# Designing a minibinder for a Chloroflexota single-stranded DNA-binding protein

The target is single-stranded DNA-binding protein from Chloroflexota bacterium.

Target sequence: MKRHNRVILDGLIQSVRTEVRRVGGEAVPAVHFQIATDAVEKGGVHPAVAYGRLAAEIVIFGEAAAEHNVPVEVTLDGWLRTVWREEAPASTVVAERVVFHLPSEVRAAAVARLSALLNGEGGSHATG

Starting binder: MKTVELTYKVKNRTFTITVIDEDLDVENPEGNLEEKVADVRRRIAAATDEDERRRLEISHIALVLALHQVKKALAQERAAQ

Predicted complex (target, then binder):
Amino acid sequence: MKRHNRVILDGLIQSVRTEVRRVGGEAVPAVHFQIATDAVEKGGVHPAVAYGRLAAEIVIFGEAAAEHNVPVEVTLDGWLRTVWREEAPASTVVAERVVFHLPSEVRAAAVARLSALLNGEGGSHATG
Amino acid sequence: MKTVELTYKVKNRTFTITVIDEDLDVENPEGNLEEKVADVRRRIAAATDEDERRRLEISHIALVLALHQVKKALAQERAAQ
């Protein structure tokens, strides 16, 4: 029996929190956030998590957007995962892809910042 | 397991970092993370196994993110004093 578990959400990213965990002796990046598709009282705010490069994108694009006073409007493609939060399990969205709907100048700034973060300013290399 | 939780606000957005690393030096997290980033970059440059290099590249992303957030939190604290 095939079972489908896919979520597609359009909304605003907010409440971004970075987590770095040690898994098998290696650091693994995670970013926890909320995606607001509607008002909270209508149940329109959804917890989500992203890993790896996508985690870095969410942090850096979020910062660029904040500096330009624009909302982080996205289309998110992912799936639902059960997580333990308190006394009972809850669902969180695991993001697999995120399309950022930002003005061109904000996107360009975000891309430049992400590149600088990941490659170091000026393309510096470690010697060894 | 050691956890360092850093919460800061930039304009009208809230950013929080939690670093779960048993080896993290909480008294000098910036210096400790800078050393870890430099080490992982050296290991990536030396890696000949594709799976090892991929794991190191993911680790590199995690460490530079943690360092980025720590630097911002420290800068915010200095500005508030």

All structures and outcomes here are computed predictions, plausible but not confirmed by measurement.

## Round 1: V64L

V64L, in the binder's second helix, is predicted to be neutral. Valine rests against the target's Leu117, and the longer leucine reaches Leu118 as well. The extra hydrophobic contact brings no clear benefit, so the starting binder remains the best design so far.

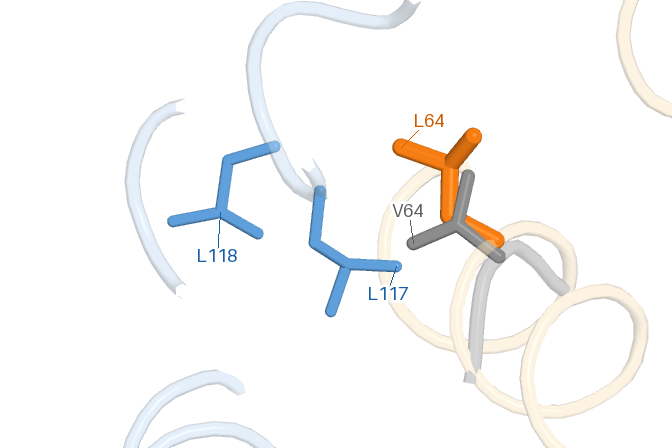
V64L beside the target's Leu117 and Leu118, with the old side chain gray, the new one orange and target residues blue. Dashes in these pictures mark polar contacts in a single prediction; the text goes by what most predictions agree on, which may be fewer bonds.

## Round 2: K11R and T16D

With K11R in a loop and T16D in the second strand, the binder ranks better. Position 11 makes no lasting target contact as either residue. The binder's Thr16 touched the target's Arg17 and formed a backbone hydrogen bond with its Thr18, and aspartate keeps neither. The contacts do not explain the gain, but both swaps carry forward.

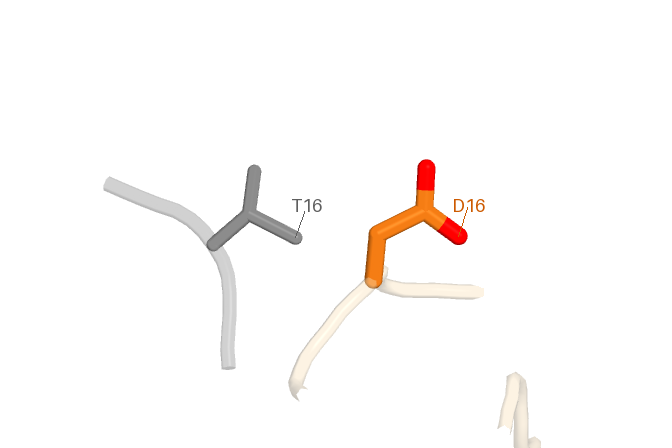
T16D, with the old binder overlaid on the new pose and no target residue near enough to draw.

## Round 3: T18N, I20Y and H68Y

The combination of T18N, I20Y and H68Y is predicted to be deleterious. On the binder's second strand, Asn18 preserves threonine's contacts, while Tyr20 engages the target's Arg21 and Arg22 where isoleucine made only glancing contact. On the second helix, Tyr68 retains histidine's partners and adds a hydrogen bond to the target's Arg113. These richer contacts leave the decline unexplained, and the swaps are dropped.

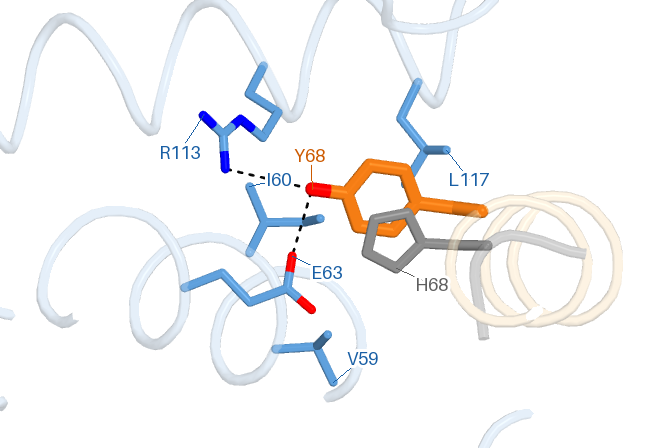
H68Y among the target's Val59, Ile60, Glu63, Arg113 and Leu117.

## Round 4: H68G and K72A

H68G and K72A make the binder far less likely to bind, by the model, which can no longer place it with confidence. The binder's His68 lay against the target's Ile60 and Leu117 and hydrogen-bonded to Glu63, which also formed a salt bridge with the binder's Lys72. Glycine and alanine can supply neither polar interaction, and glycine tends to destabilize helices. Either swap could be responsible, and neither is kept.

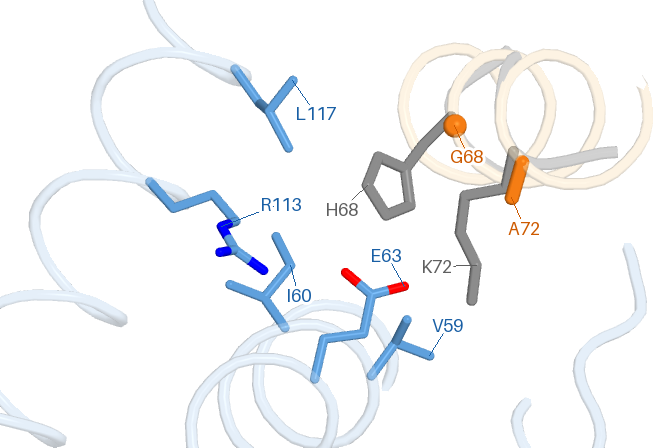
H68G and K72A near the target's Val59, Ile60, Glu63, Arg113 and Leu117.

## Round 5: T14E, K36M and K71Q

Together, T14E, K36M and K71Q rank better and give the new best design so far. Binder positions 14 and 71 stay out of steady contact, but Met36, in the first helix, settles against the target's Arg22 as lysine did not. Removing a positive charge beside arginine may help, though no swap is tested alone. The salt bridge to the target's Glu26 also passes from the binder's Arg43 to its Arg55.

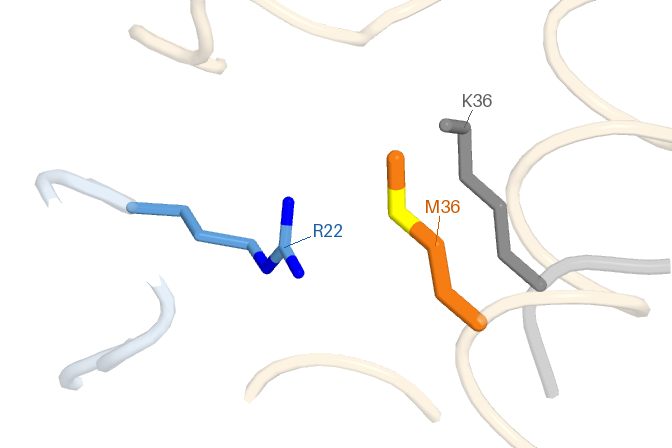
K36M next to the target's Arg22.

## Round 6: I17K, R42S and A62M

The binder ranks far worse with I17K, R42S and A62M, and all are discarded. Its Ile17 only grazed the target, and Lys17, Arg42 and Ser42 have no steady partners. Its Ala62 nestled against the target's Val20, Ala27, Val28 and Pro29, whereas methionine meets Pro29, Ala55 and Ala56 in a different pose. The long side chain may force that move, but the other swaps could contribute.

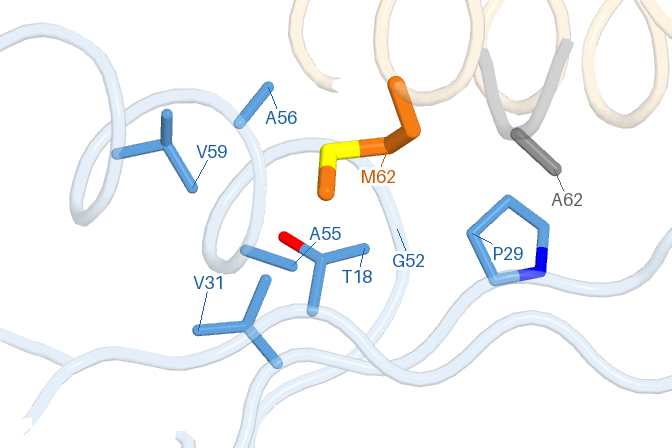
A62M amid the target's Thr18, Pro29, Val31, Gly52, Ala55, Ala56 and Val59.

## Round 7: I58E and A66V

I58E with A66V, both in the second helix, is predicted to be deleterious and is set aside. The binder's Ile58 skimmed the target's Ala27 to Pro29, and glutamate now presses on Pro29, a nonpolar partner for a charged residue. Valine at 66 touches the target's Val20 as alanine did, while the binder's Ala62 loses the target's Val28. Misplaced charge or added bulk could account for the result.

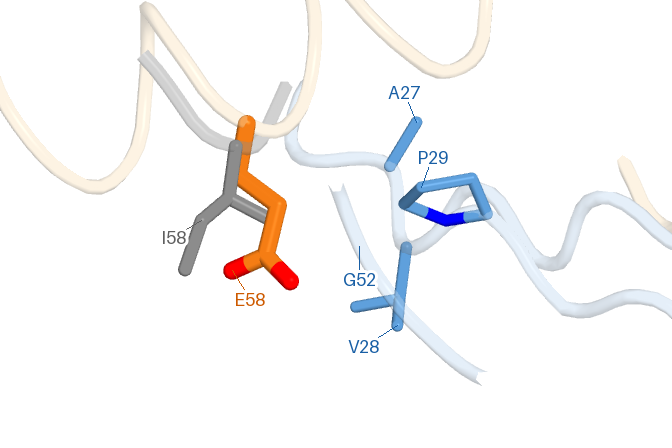
I58E near the target's Ala27, Val28, Pro29 and Gly52.

## Round 8: D21E and I58V

D21E and I58V rank worse, leaving the best design so far unchanged. The binder's Asp21 formed a salt bridge with the target's Arg22, which glutamate loses despite having the same charge. The binder's Ile20 and Met36 also lose, respectively, a backbone bond and a contact with that arginine. Position 58 remains marginal as valine, so the disruption around Arg22 is the likelier cause.

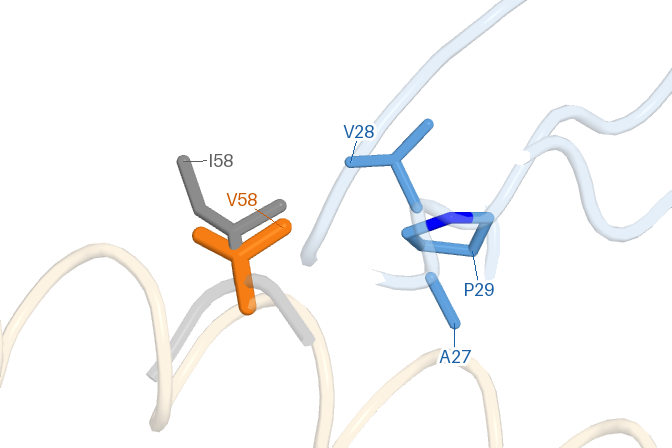
I58V beside the target's Ala27, Val28 and Pro29.

## Round 9: V64A, A66Y and L67M

V64A, A66Y and L67M are predicted to be strongly deleterious as a set, and none is retained. The binder's Ala64 still reaches the target's Leu117, and position 67 stays off the interface. Tyr66, though much larger than alanine, only brushes the target's Val20, and the binder's Ile20 loses its backbone bond to the target's Arg22. The ring may simply not fit.

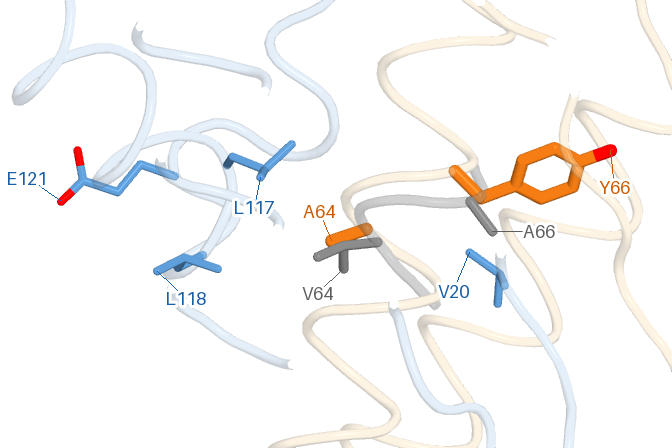
V64A and A66Y with the target's Val20, Leu117, Leu118 and Glu121.

## Round 10: I58L and L67V

With I58L and L67V the design ranks far worse, so both are dropped. Position 58 touches the target only lightly before and after, and position 67 has no steady partner. Yet the pose shifts, breaking backbone bonds from the binder's second strand to the target's Val20 and Arg22. Direct contacts explain little here; altered packing within the binder is one possibility.

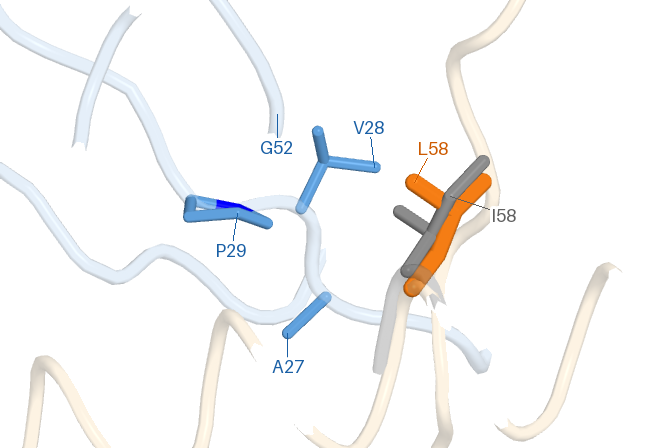
I58L near the target's Ala27, Val28, Pro29 and Gly52.

## Round 11: D16T

By the model, D16T makes binding far more likely, and it carries forward. Aspartate by now leans on the target's Arg17, while the restored threonine regains the backbone bond to the target's Thr18. The binder's Tyr8 also gains a hydrogen bond to the target's Glu63, and its Val10 reaches the target's Ala66.

Threonine favors strand geometry much more than aspartate does, which probably helps align the backbones. In hindsight, round 2 may have owed its gain to K11R.

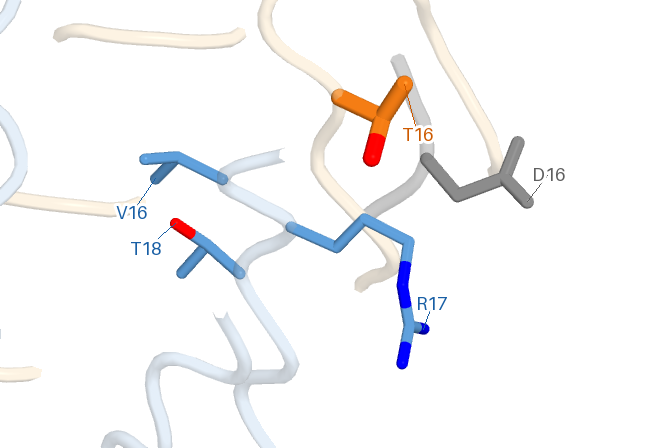
D16T alongside the target's Val16, Arg17 and Thr18.

## Round 12: T18H, M36N and L65H

T18H, M36N and L65H rank far worse and are rejected. No reliable pose emerges, so the new contacts are unknown. Previously the binder's Thr18 paired with the target's strand, Met36 lay against the target's Arg22, and Leu65 against its Thr18, Ala56 and Val59. Polar histidine seems ill suited to that last, largely hydrophobic site, but the blame cannot be divided.

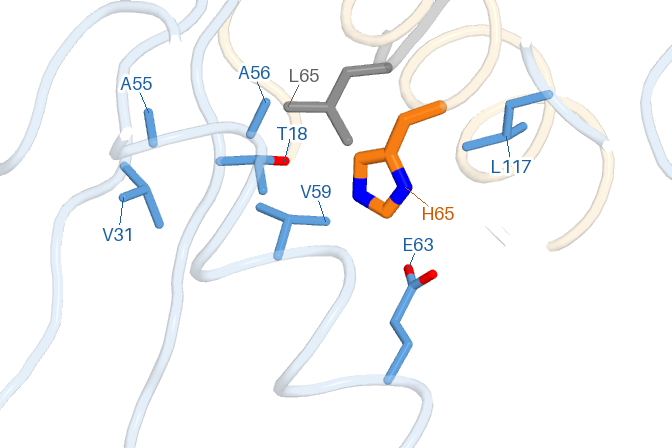
L65H among the target's Thr18, Val31, Ala55, Ala56, Val59, Glu63 and Leu117.

## Round 13: T18L and R41H

The pair T18L and R41H is predicted to be strongly deleterious and is not kept. Binder position 41 grazes the target's Gly120 either way. Threonine at 18 made backbone bonds with the target's Thr18 and Val20, but leucine makes them with Val20 and Arg22, suggesting that the strands have slipped out of register. The binder's Tyr8 and Val10 lose their new contacts.

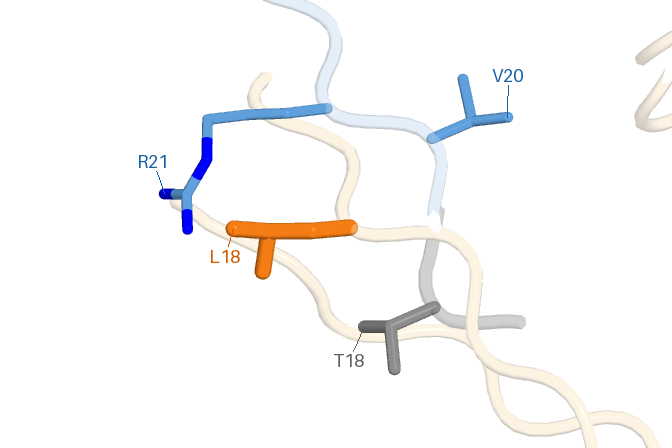
T18L by the target's Val20 and Arg21, with the old binder overlaid on the new pose.

## Round 14: I17T and L65Y

I17T and L65Y leave the binder less likely to bind, by the model, and neither carries forward. Shrinking the binder's Ile17 reduces its contact with the target's Thr18. Tyrosine at 65 keeps the target's Ala56 and reaches Leu117, but gives up Thr18 and Val59. Like histidine, it may fill this site less well than leucine, though again the swap is not isolated.

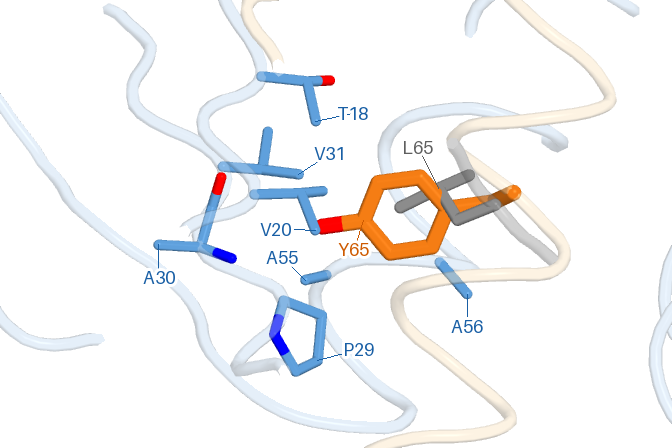
L65Y surrounded by the target's Thr18, Val20, Pro29, Ala30, Val31, Ala55 and Ala56.

## Round 15: A66M

A66M alone ranks far worse, so alanine stays. Methionine still touches the target's Val20, but the pose shifts and the binder's Tyr8 and Val10 lose their contacts. With valine and tyrosine here also appearing in poorer designs, the space against Val20 seems to suit a very small side chain.

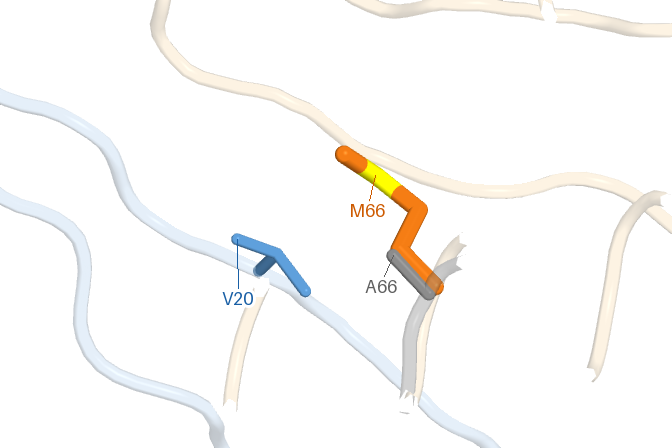
A66M against the target's Val20.

## Round 16: L63H

L63H, in the second helix, is predicted to be strongly deleterious and is discarded. Leucine sat against the target's Ala27, which histidine hardly reaches. The binder shifts, and its Tyr8 and Val10 again lose their contacts. A nonpolar side chain probably helps seat the helix here.

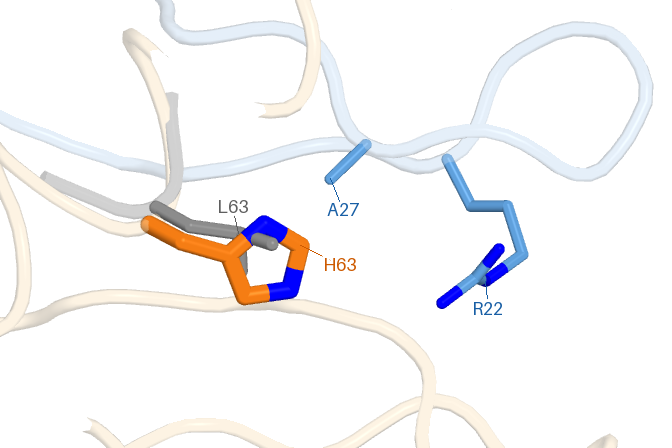
L63H near the target's Arg22 and Ala27.

## Round 17: A62I

A62I ranks about the same, and the best design so far stands. Alanine touched the target's Ala27, Val28 and Pro29, while isoleucine meets Pro29 and Gly52 in a shifted pose. The binder's Ser59 loses its hydrogen bond to the target's Ala27, but its Phe15, Leu33 and Met36 gain contacts, which may compensate. Extra bulk at 62 is therefore not always costly.

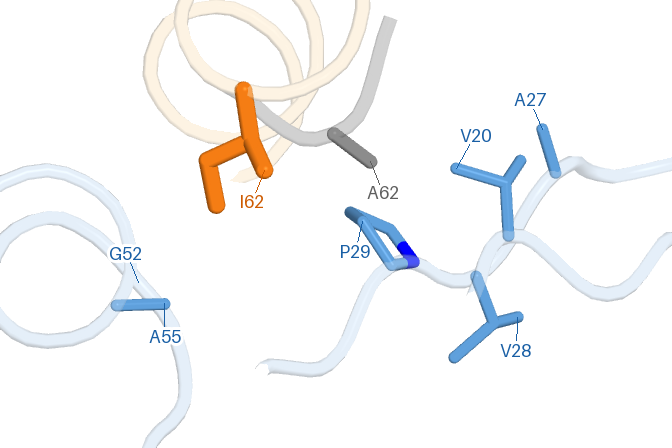
A62I among the target's Val20, Ala27, Val28, Pro29, Gly52 and Ala55.

## Round 18: E22Q

E22Q makes binding far less likely, by the model, and is rejected. The binder's Glu22, in a loop, touched the target's Val23 and hydrogen-bonded to the backbone at Arg22 and Gly24. Glutamine holds none of these, and the binder's Tyr8 and Val10 lose their contacts too. The two side chains are similar in size, so the charged carboxylate, a stronger hydrogen-bond acceptor, probably matters.

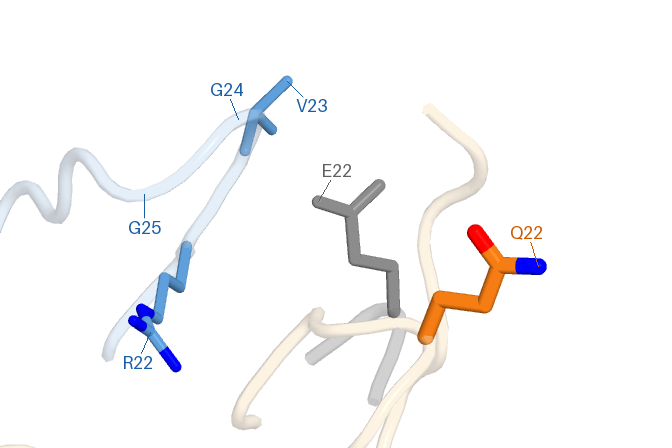
E22Q beside the target's Arg22, Val23, Gly24 and Gly25.

## The best design and what the target favors

The best design overall comes from round 11. It carries K11R, T14E, K36M and K71Q, ranks far better than the start, and has a confidently predicted interface.

Final binder: MKTVELTYKVRNREFTITVIDEDLDVENPEGNLEEMVADVRRRIAAATDEDERRRLEISHIALVLALHQVQKALAQERAAQ

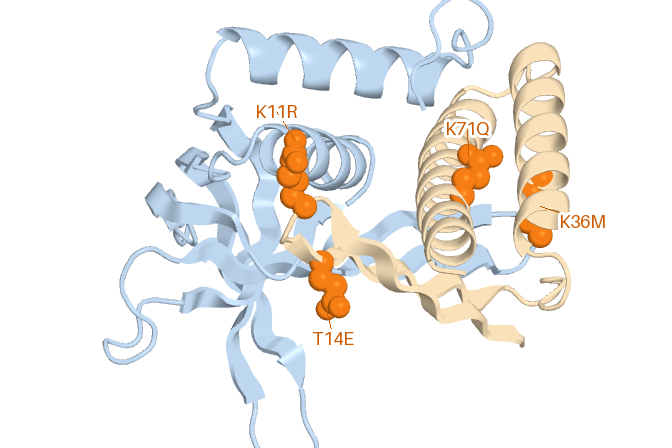
The final complex, with the target pale blue, the binder pale orange and side chains that differ from the start as orange spheres.

The predictions favor a binder strand paired with the target's Thr18 to Arg22, with strand-forming threonine at binder position 16 and probably at 18. Around the target's Arg22 and Gly24, they favor the binder's Glu22 and, less certainly, Asp21 and Met36.

On the second helix, they favor tiny Ala66 against the target's Val20, nonpolar Leu63 against Ala27, and probably Leu65 against Ala56 and Val59. Position 62 accepts alanine or isoleucine, and 64 valine or leucine. The binder's His68, Lys72 and Tyr8 supply polar partners near the target's Glu63 and Glu67, while its Val10 and Arg11 cover the target's Ala66 and Glu67.

The modelled results argue against aspartate at binder position 16, bulk at 66, polar rings at 63 or 65, neutralizing Glu22, and stripping His68 and Lys72 together.